Researcher: The target is citrate lyase acyl carrier protein from Spirochaetota.

Target sequence: MEFIKSEAGSLESSDCLVSVEPSENFILEIVSTVDKQFHELIINDIKSTIEKFKNQHGISELPLKVKIEDRGALSFALKARVMTALSRSIKR

Starting binder sequence: GKPPKYEILKTIEMDPEEVKIVVNLGGRVVEVLKLKNGRYILKTEKGEVENLSYEEVLEEILEVYGDEELVEDMDDILDDIEKVYDIFFN

In silico complex, binder last:
């Protein structure tokens, strides 16, 4: 499966910008100011969305860099932006 | 409750099985990287120190900043990076 650069979302207040590009190794970069009590929740949301994407497409290794620049997105918006960017990254 | 004196700024997961957390620790940007072999790399304004154990990270923070409250905050950060690492790689 081949991948291309993609984006979803925005840097507007209460949104997040998710950027995806091809990479030799998987890299996940999360730029967000969070308290410890919310860190696990945000990581779980992102990880579960990525795993859902991998399962939907039968992918075991993801040769992508995924960058998330959060501006206070709610959980459902964060998940939606991650899934959308990943889906857009599929060539074809 | 009272929030911790540190603030998580950035979390980076990398292959093979590395997690970096960038924090504001007492008004200073500090980076902690957990490697696959269980060792840490700590970057402070003083520089970067590699191949540290959990306890050696705490000792380095105390040596650099001389503040036991920042050591307690770093202990919380290391706890957090261990949990995040498990989420990514368990």
């Amino acid at each position: 499966m081949e991948f291309i650069k993609s984006e979803a979302g925005s840097l507007e207040s209460s949104d997040c910008l998710v950027s995806v590009e091809p990479s030799e190794n998987f890299i996940l970069e999360i730029v967000s100011t969070v308290d410890k009590q919310f860190h696990e929740l945000i990581i779980n949301d992102i990880k579960s969305t990525i795993e859902k994407f991998k399962n939907q497409h039968g992918i075991s290794e993801l040769p992508l860099k995924v960058k998330i620049e959060d501006r206070g997105a709610l959980s459902f918006a964060l998940k939606a932006r991650v899934m959308t960017a990943l889906s857009r990254s599929i060539k074809r | 409750g009272k929030p911790p004196k540190y603030e998580i700024l950035k979390t980076i997961e990398m292959d093979p099985e590395e997690v970096k957390i960038v924090v504001n620790l007492g008004g200073r940007v500090v980076e902690v990287l957990k490697l696959k072999n269980g060792r840490y790399i700590l970057k402070t304004e003083k520089g970067e120190v590699e191949n540290l154990s959990y306890e050696e990270v705490l000792e380095e923070i105390l040596e650099v900043y001389g503040d036991e409250e920042l050591v307690e905050d770093m202990d919380d950060i290391l706890d957090d990076i261990e949990k995040v690492y498990d989420i990514f790689f368990n």

Modeller: Every structure and binding outcome here is a computed prediction, not a measurement.

Researcher: What happens with T to S at position 11 and I to W at position 12, in the binder's first strand?

Modeller: Predicted binding is much weaker. T11 pairs its backbone with target I30, hydrogen-bonds to H39 and touches I43, while I12 rests on target E29. Losing threonine's methyl or adding tryptophan's bulk may disturb this strand pairing, but no reliable complex emerges.

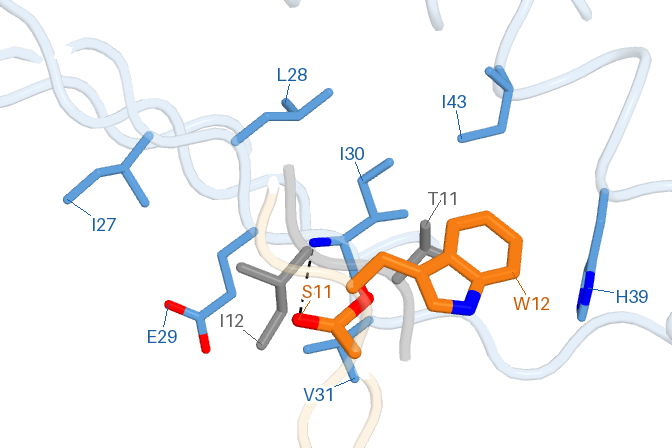
Binder mutations T to S at 11 and I to W at 12 near target E29, I30 and H39, with old side chains gray, new ones orange and target residues blue. Here and below, any dashes link polar atoms that lie close in one sampled model; the text counts only contacts that most of the models share.

Researcher: And D to F at position 15 with V to K at position 84?

Modeller: This candidate is predicted to bind far more weakly. Loop residue D15 hydrogen-bonds to target F26's backbone, which phenylalanine's side chain cannot do. V84, in the second helix, meets target I43, probably a poor neighbour for a charge. The new contacts are uncertain.

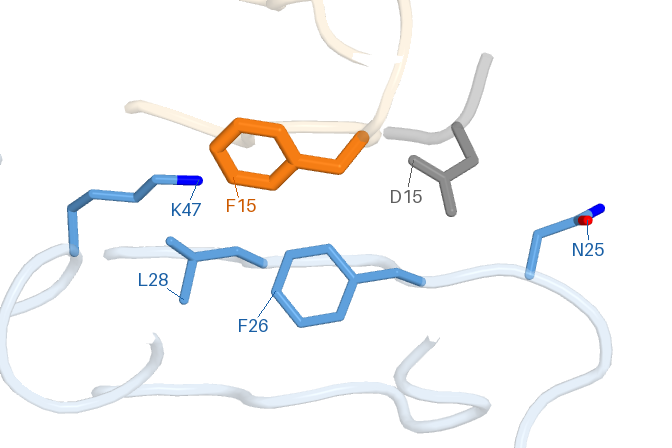
D to F at 15, overlaid on the parent pose near target N25 and F26.

Researcher: What about I to Q at position 8 and I to M at position 12?

Modeller: Again, much weaker predicted binding, with no dependable placement. I8 lies against target V34 and H39, and I12 against E29. Isoleucine favors strands, so replacing two may loosen the binding edge.

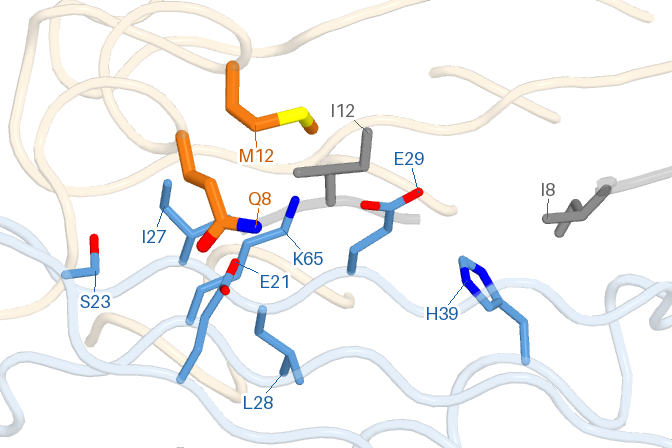
I to Q at 8 and I to M at 12, overlaid on the parent pose near target E29 and H39.

Researcher: Suppose we pair I to M at position 8 with I to S at position 87?

Modeller: Predicted binding drops sharply, and the binder finds no convincing position. Methionine keeps position 8 nonpolar, but serine removes most of a helix side chain that covers target E40, I43 and N44. Either could be responsible.

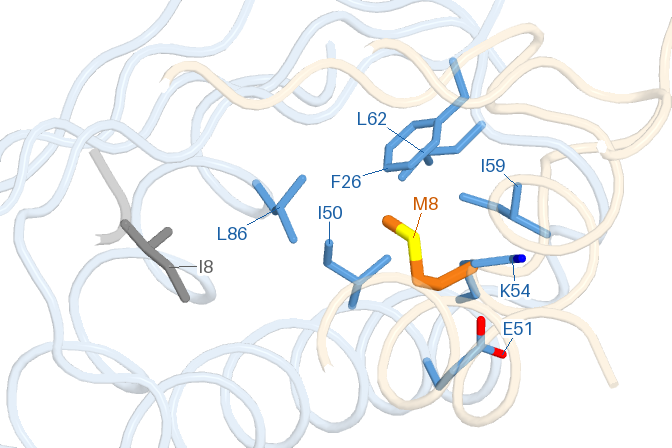
I to M at 8, overlaid on the parent pose with target F26, I50 and L62.

Researcher: How does I to N at position 8 fare with L to Y at position 9?

Modeller: It is far weaker in predicted binding, leaving the arrangement unresolved. L9 pairs its backbone with target S32. Tyrosine could keep that bond, though its ring might crowd the site, and asparagine gives up I8's nonpolar surface.

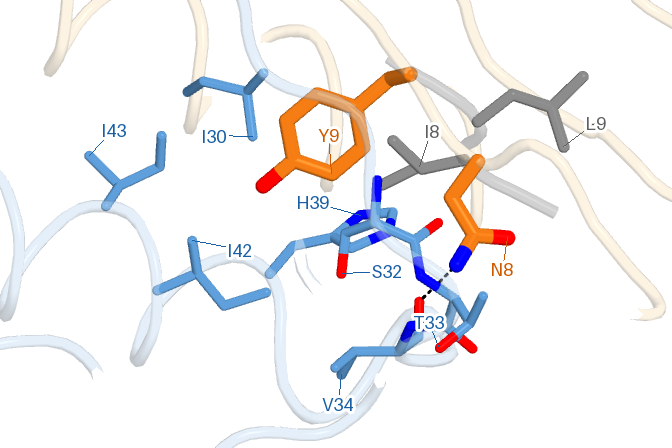
I to N at 8 and L to Y at 9 near target S32, V34 and H39.

Researcher: What do E to F at position 13 and M to N at position 14 do?

Modeller: Predicted binding becomes much stronger, and this is now the parent sequence. E13 touches target F26 and pairs with L28's backbone. F13 keeps the pairing and nestles against L28, I30 and I43, between the target's strand and helix. N14 only grazes I27, which M14 rested on. Binder F88 also gains target F26. Covering a hydrophobic patch with a ring is the likeliest explanation, although the mutations come together.

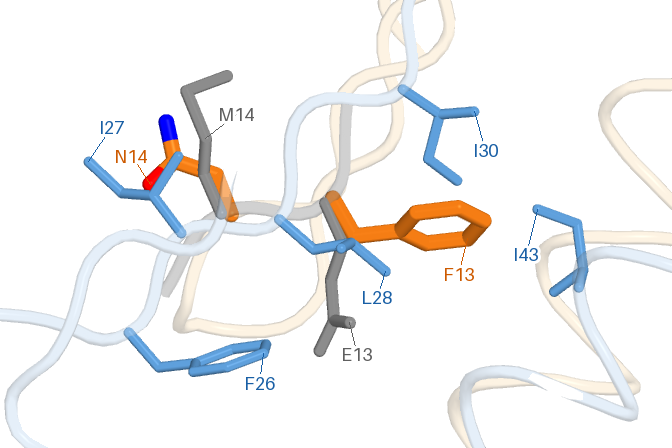
E to F at 13 and M to N at 14 near target I27, L28, I30 and I43.

Researcher: From there, I to P at position 12 and D to N at position 80?

Modeller: The prediction is much weaker binding, without a trustworthy complex. Proline lacks a backbone NH and tends to break strands, a risk between the paired residues 11 and 13. Asparagine removes D80's charge near target E40, but any benefit is hidden.

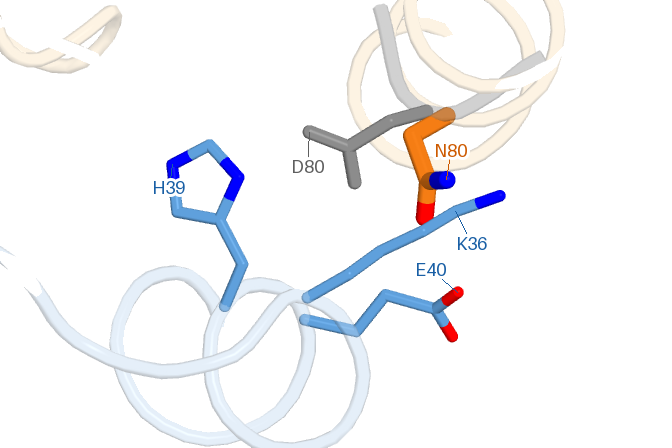
D to N at 80, overlaid on the parent pose near target K36, H39 and E40.

Researcher: Take F to M at position 13 and D to S at position 79.

Modeller: Together they weaken predicted binding. M13 holds target L28 but loses I30 and I43, suggesting it fills the patch less well. In the binder's helix, serine also forfeits D79's salt bridge with target K36.

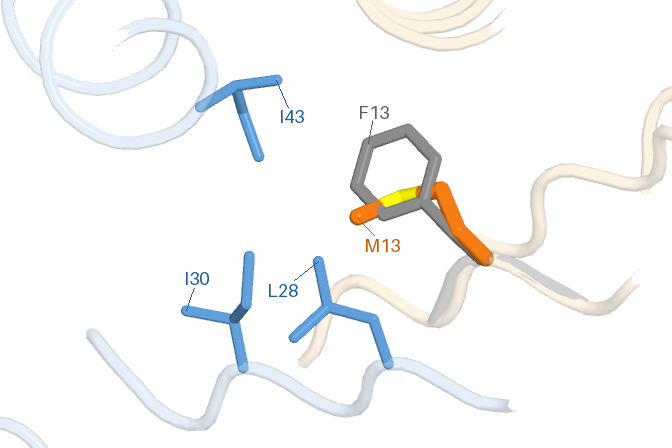
F to M at 13 beside target L28, I30 and I43.

Researcher: What about E to I at position 7 and I to Y at position 8?

Modeller: Binding is predicted to be far weaker. Position 7 loses its light touch on target T33, and Y8 settles on V31, where I8 brushed S32, T33 and H39. Binder T11 loses H39 and F13 loses I30, so the disturbance seems to spread along the strand.

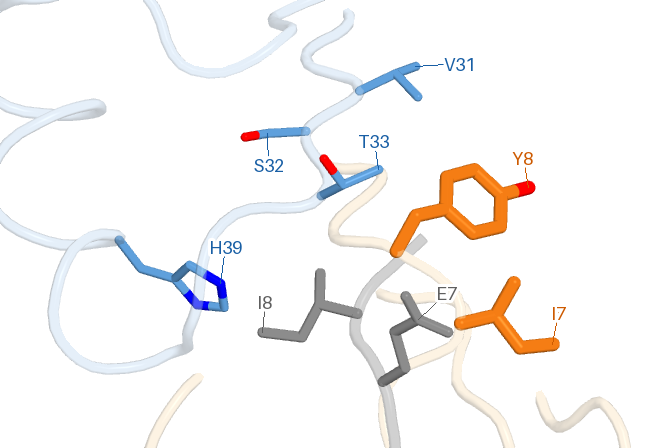
E to I at 7 and I to Y at 8 near target V31, T33 and H39.

Researcher: And L to F at position 9 with V to E at position 84?

Modeller: Much weaker predicted binding follows, with the binder's placement uncertain. L9 only skims the target strand, whereas V84 sits against target H39, E40 and I43. Glutamate there would plausibly repel E40 and suit I43 poorly.

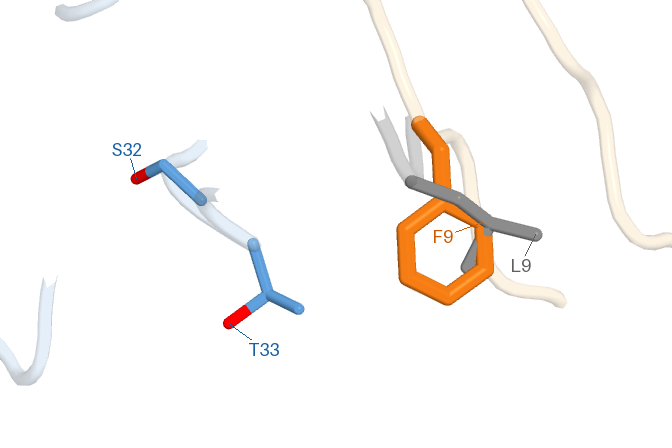
L to F at 9, overlaid on the parent pose near target S32 and T33.

Researcher: What if L to F at position 9 comes with I to E at position 87?

Modeller: Predicted binding again falls steeply, and no clear complex forms. Glutamate replaces I87's nonpolar cover for target I43 and could approach E40's like charge. Since both candidates contain F9, the ring may also be at fault.

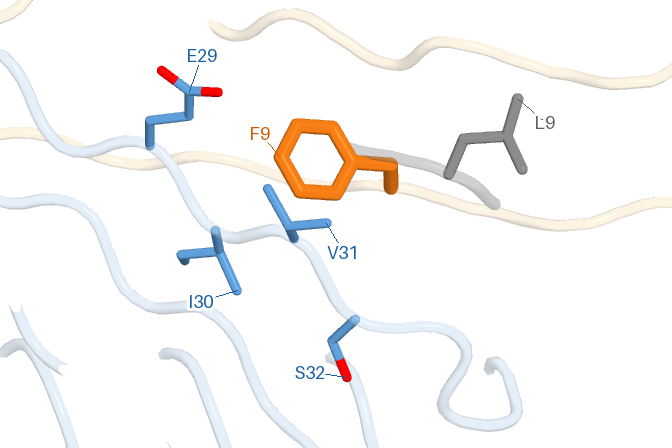
L to F at 9, overlaid on the parent pose along target E29 to S32.

Researcher: How about E to T at position 7 and I to H at position 21?

Modeller: Predicted binding is essentially unchanged, so the parent sequence stays. T7 sits more closely on target T33 than E7 does. In the second strand, H21 grazes target H39 just as I21 does. Both positions appear peripheral.

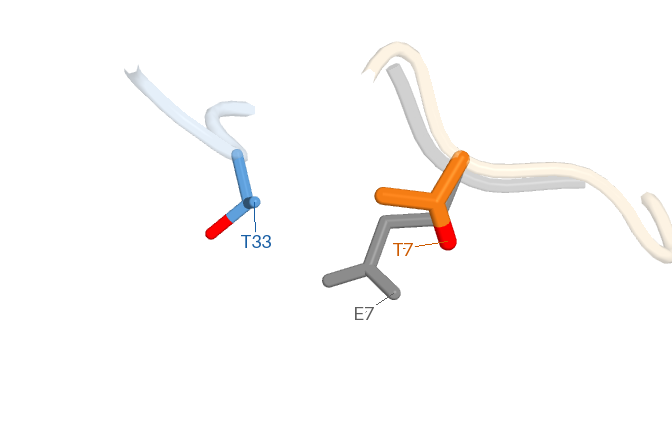
E to T at 7 beside target T33.

Researcher: What comes of G to S at position 1 and D to H at position 80?

Modeller: This candidate has stronger predicted binding and becomes the parent sequence. Position 1 makes no lasting target contact either way. H80 keeps target K36 and trades D80's hydrogen bond to H39 for one to E40. Relieving repulsion with E40 may outweigh binder T11's loss of H39 and D76's lost backbone bond to K36.

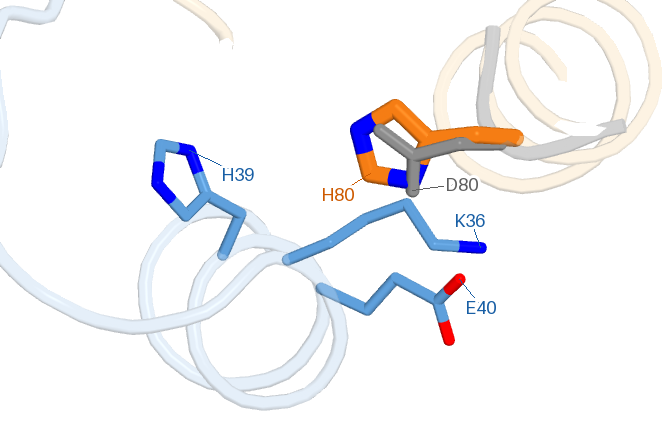
D to H at 80 among target K36, H39 and E40.

Researcher: Now K to W at position 10 and T to H at position 11?

Modeller: Predicted binding weakens. W10 spreads over target E29, I30, V31 and K67 but sacrifices K10's salt bridge with E29. H11 keeps the backbone pairing and reaches target H39 and I43, while binder F88 loses I43. The added contacts apparently do not repay those losses.

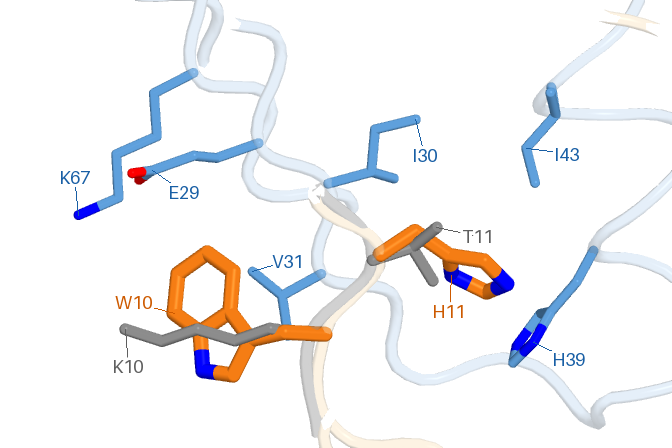
K to W at 10 and T to H at 11 near target E29, H39 and I43.

Researcher: And P to K at position 16 with D to E at position 73?

Modeller: The pair strengthens predicted binding and is carried forward. Neither position steadily touches the target, before or after. However, binder D15 gains contact with target N25 and a hydrogen bond to F26's backbone. Removing the neighbouring proline may let the loop settle, though E73 could contribute.

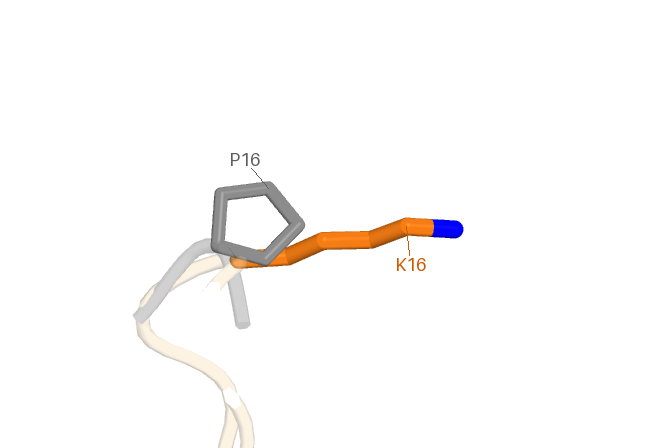
P to K at 16, with no target residue close enough to draw.

Researcher: What about F to H at position 13 and F to M at position 88?

Modeller: Binding comes out far weaker in the prediction. The more polar H13 keeps target L28 but loses I30 and I43. Near the helix's end, M88 retains target L28, I43 and K47 but loses F26 and the backbone bond to K47. Both changes probably leave the hydrophobic patch less covered.

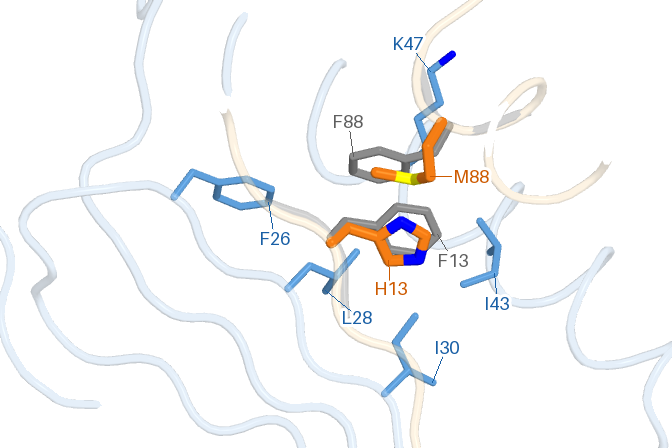
F to H at 13 and F to M at 88 near target F26, L28, I30 and I43.

Researcher: Consider K to L at position 10 and T to F at position 11.

Modeller: These make predicted binding much weaker. The strand slips by one residue: L10 takes over T11's pairing with target I30, F11 lands on E29, and I12 pairs with L28. The salt bridge disappears, and binder I8 leaves target K36 and H39. The original polar pattern may help set the alignment.

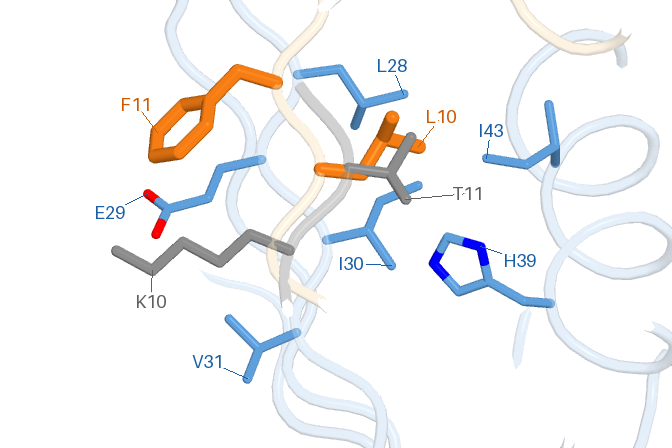
K to L at 10 and T to F at 11 near target E29, I30 and I43.

Researcher: How do I to A at position 12 and D to V at position 15 compare?

Modeller: They give weaker predicted binding. A12 still touches target E29, though with less surface. V15 keeps target N25 and the backbone pairing with F26, but cannot supply aspartate's additional hydrogen bond, a plausible part of the cost.

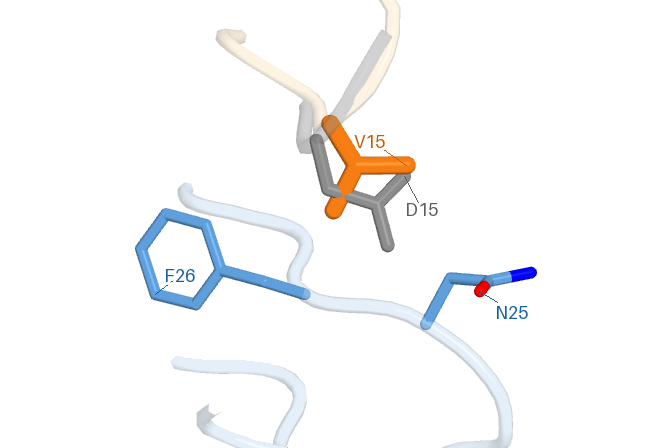
D to V at 15 beside target N25 and F26.

Researcher: And K to D at position 83 with F to M at position 89?

Modeller: Predicted binding is weaker here. Like K83, D83 lies against target E40, but it brings a negative charge that probably repels it. M89 also loses F89's faint contact with target K47.

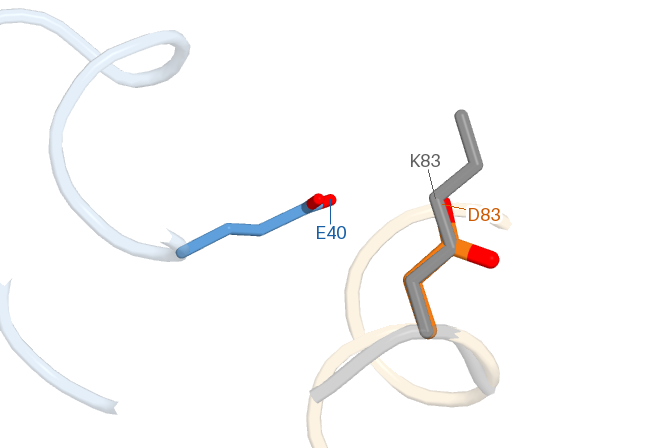
K to D at 83 beside target E40.

Researcher: Which design is best overall, and what does this target want?

Modeller: The best carries S1, F13, N14, K16, E73 and H80, with much stronger predicted binding than the start and a confidently modelled interface.

Final binder sequence: SKPPKYEILKTIFNDKEEVKIVVNLGGRVVEVLKLKNGRYILKTEKGEVENLSYEEVLEEILEVYGDEELVEEMDDILDHIEKVYDIFFN

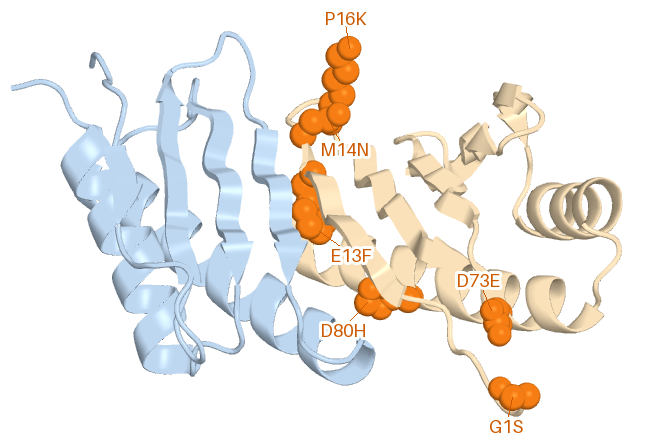
The final complex, with the target pale blue, the binder pale orange and side chains that differ from the start as orange spheres.

Modeller: The predictions favor a binder strand that pairs through positions 11, 13 and 15 with target I30, L28 and F26. Along it, they favor isoleucines at 8 and 12, threonine at 11, lysine at 10 for target E29, and aspartate at 15 for F26's backbone.

Phenylalanines at binder positions 13 and 88, supported by nonpolar V84 and I87, cover the target's hydrophobic patch of F26, L28, I30 and I43. At its edge, binder D76 forms a salt bridge with target K36, while H80 and K83 avoid placing acid beside target E40.

The predictions disfavor negative charge near E40, polar replacements over I43, proline within the strand and bulky rings at positions 8 to 12. Because every candidate changes two residues, these single-position preferences remain inferences.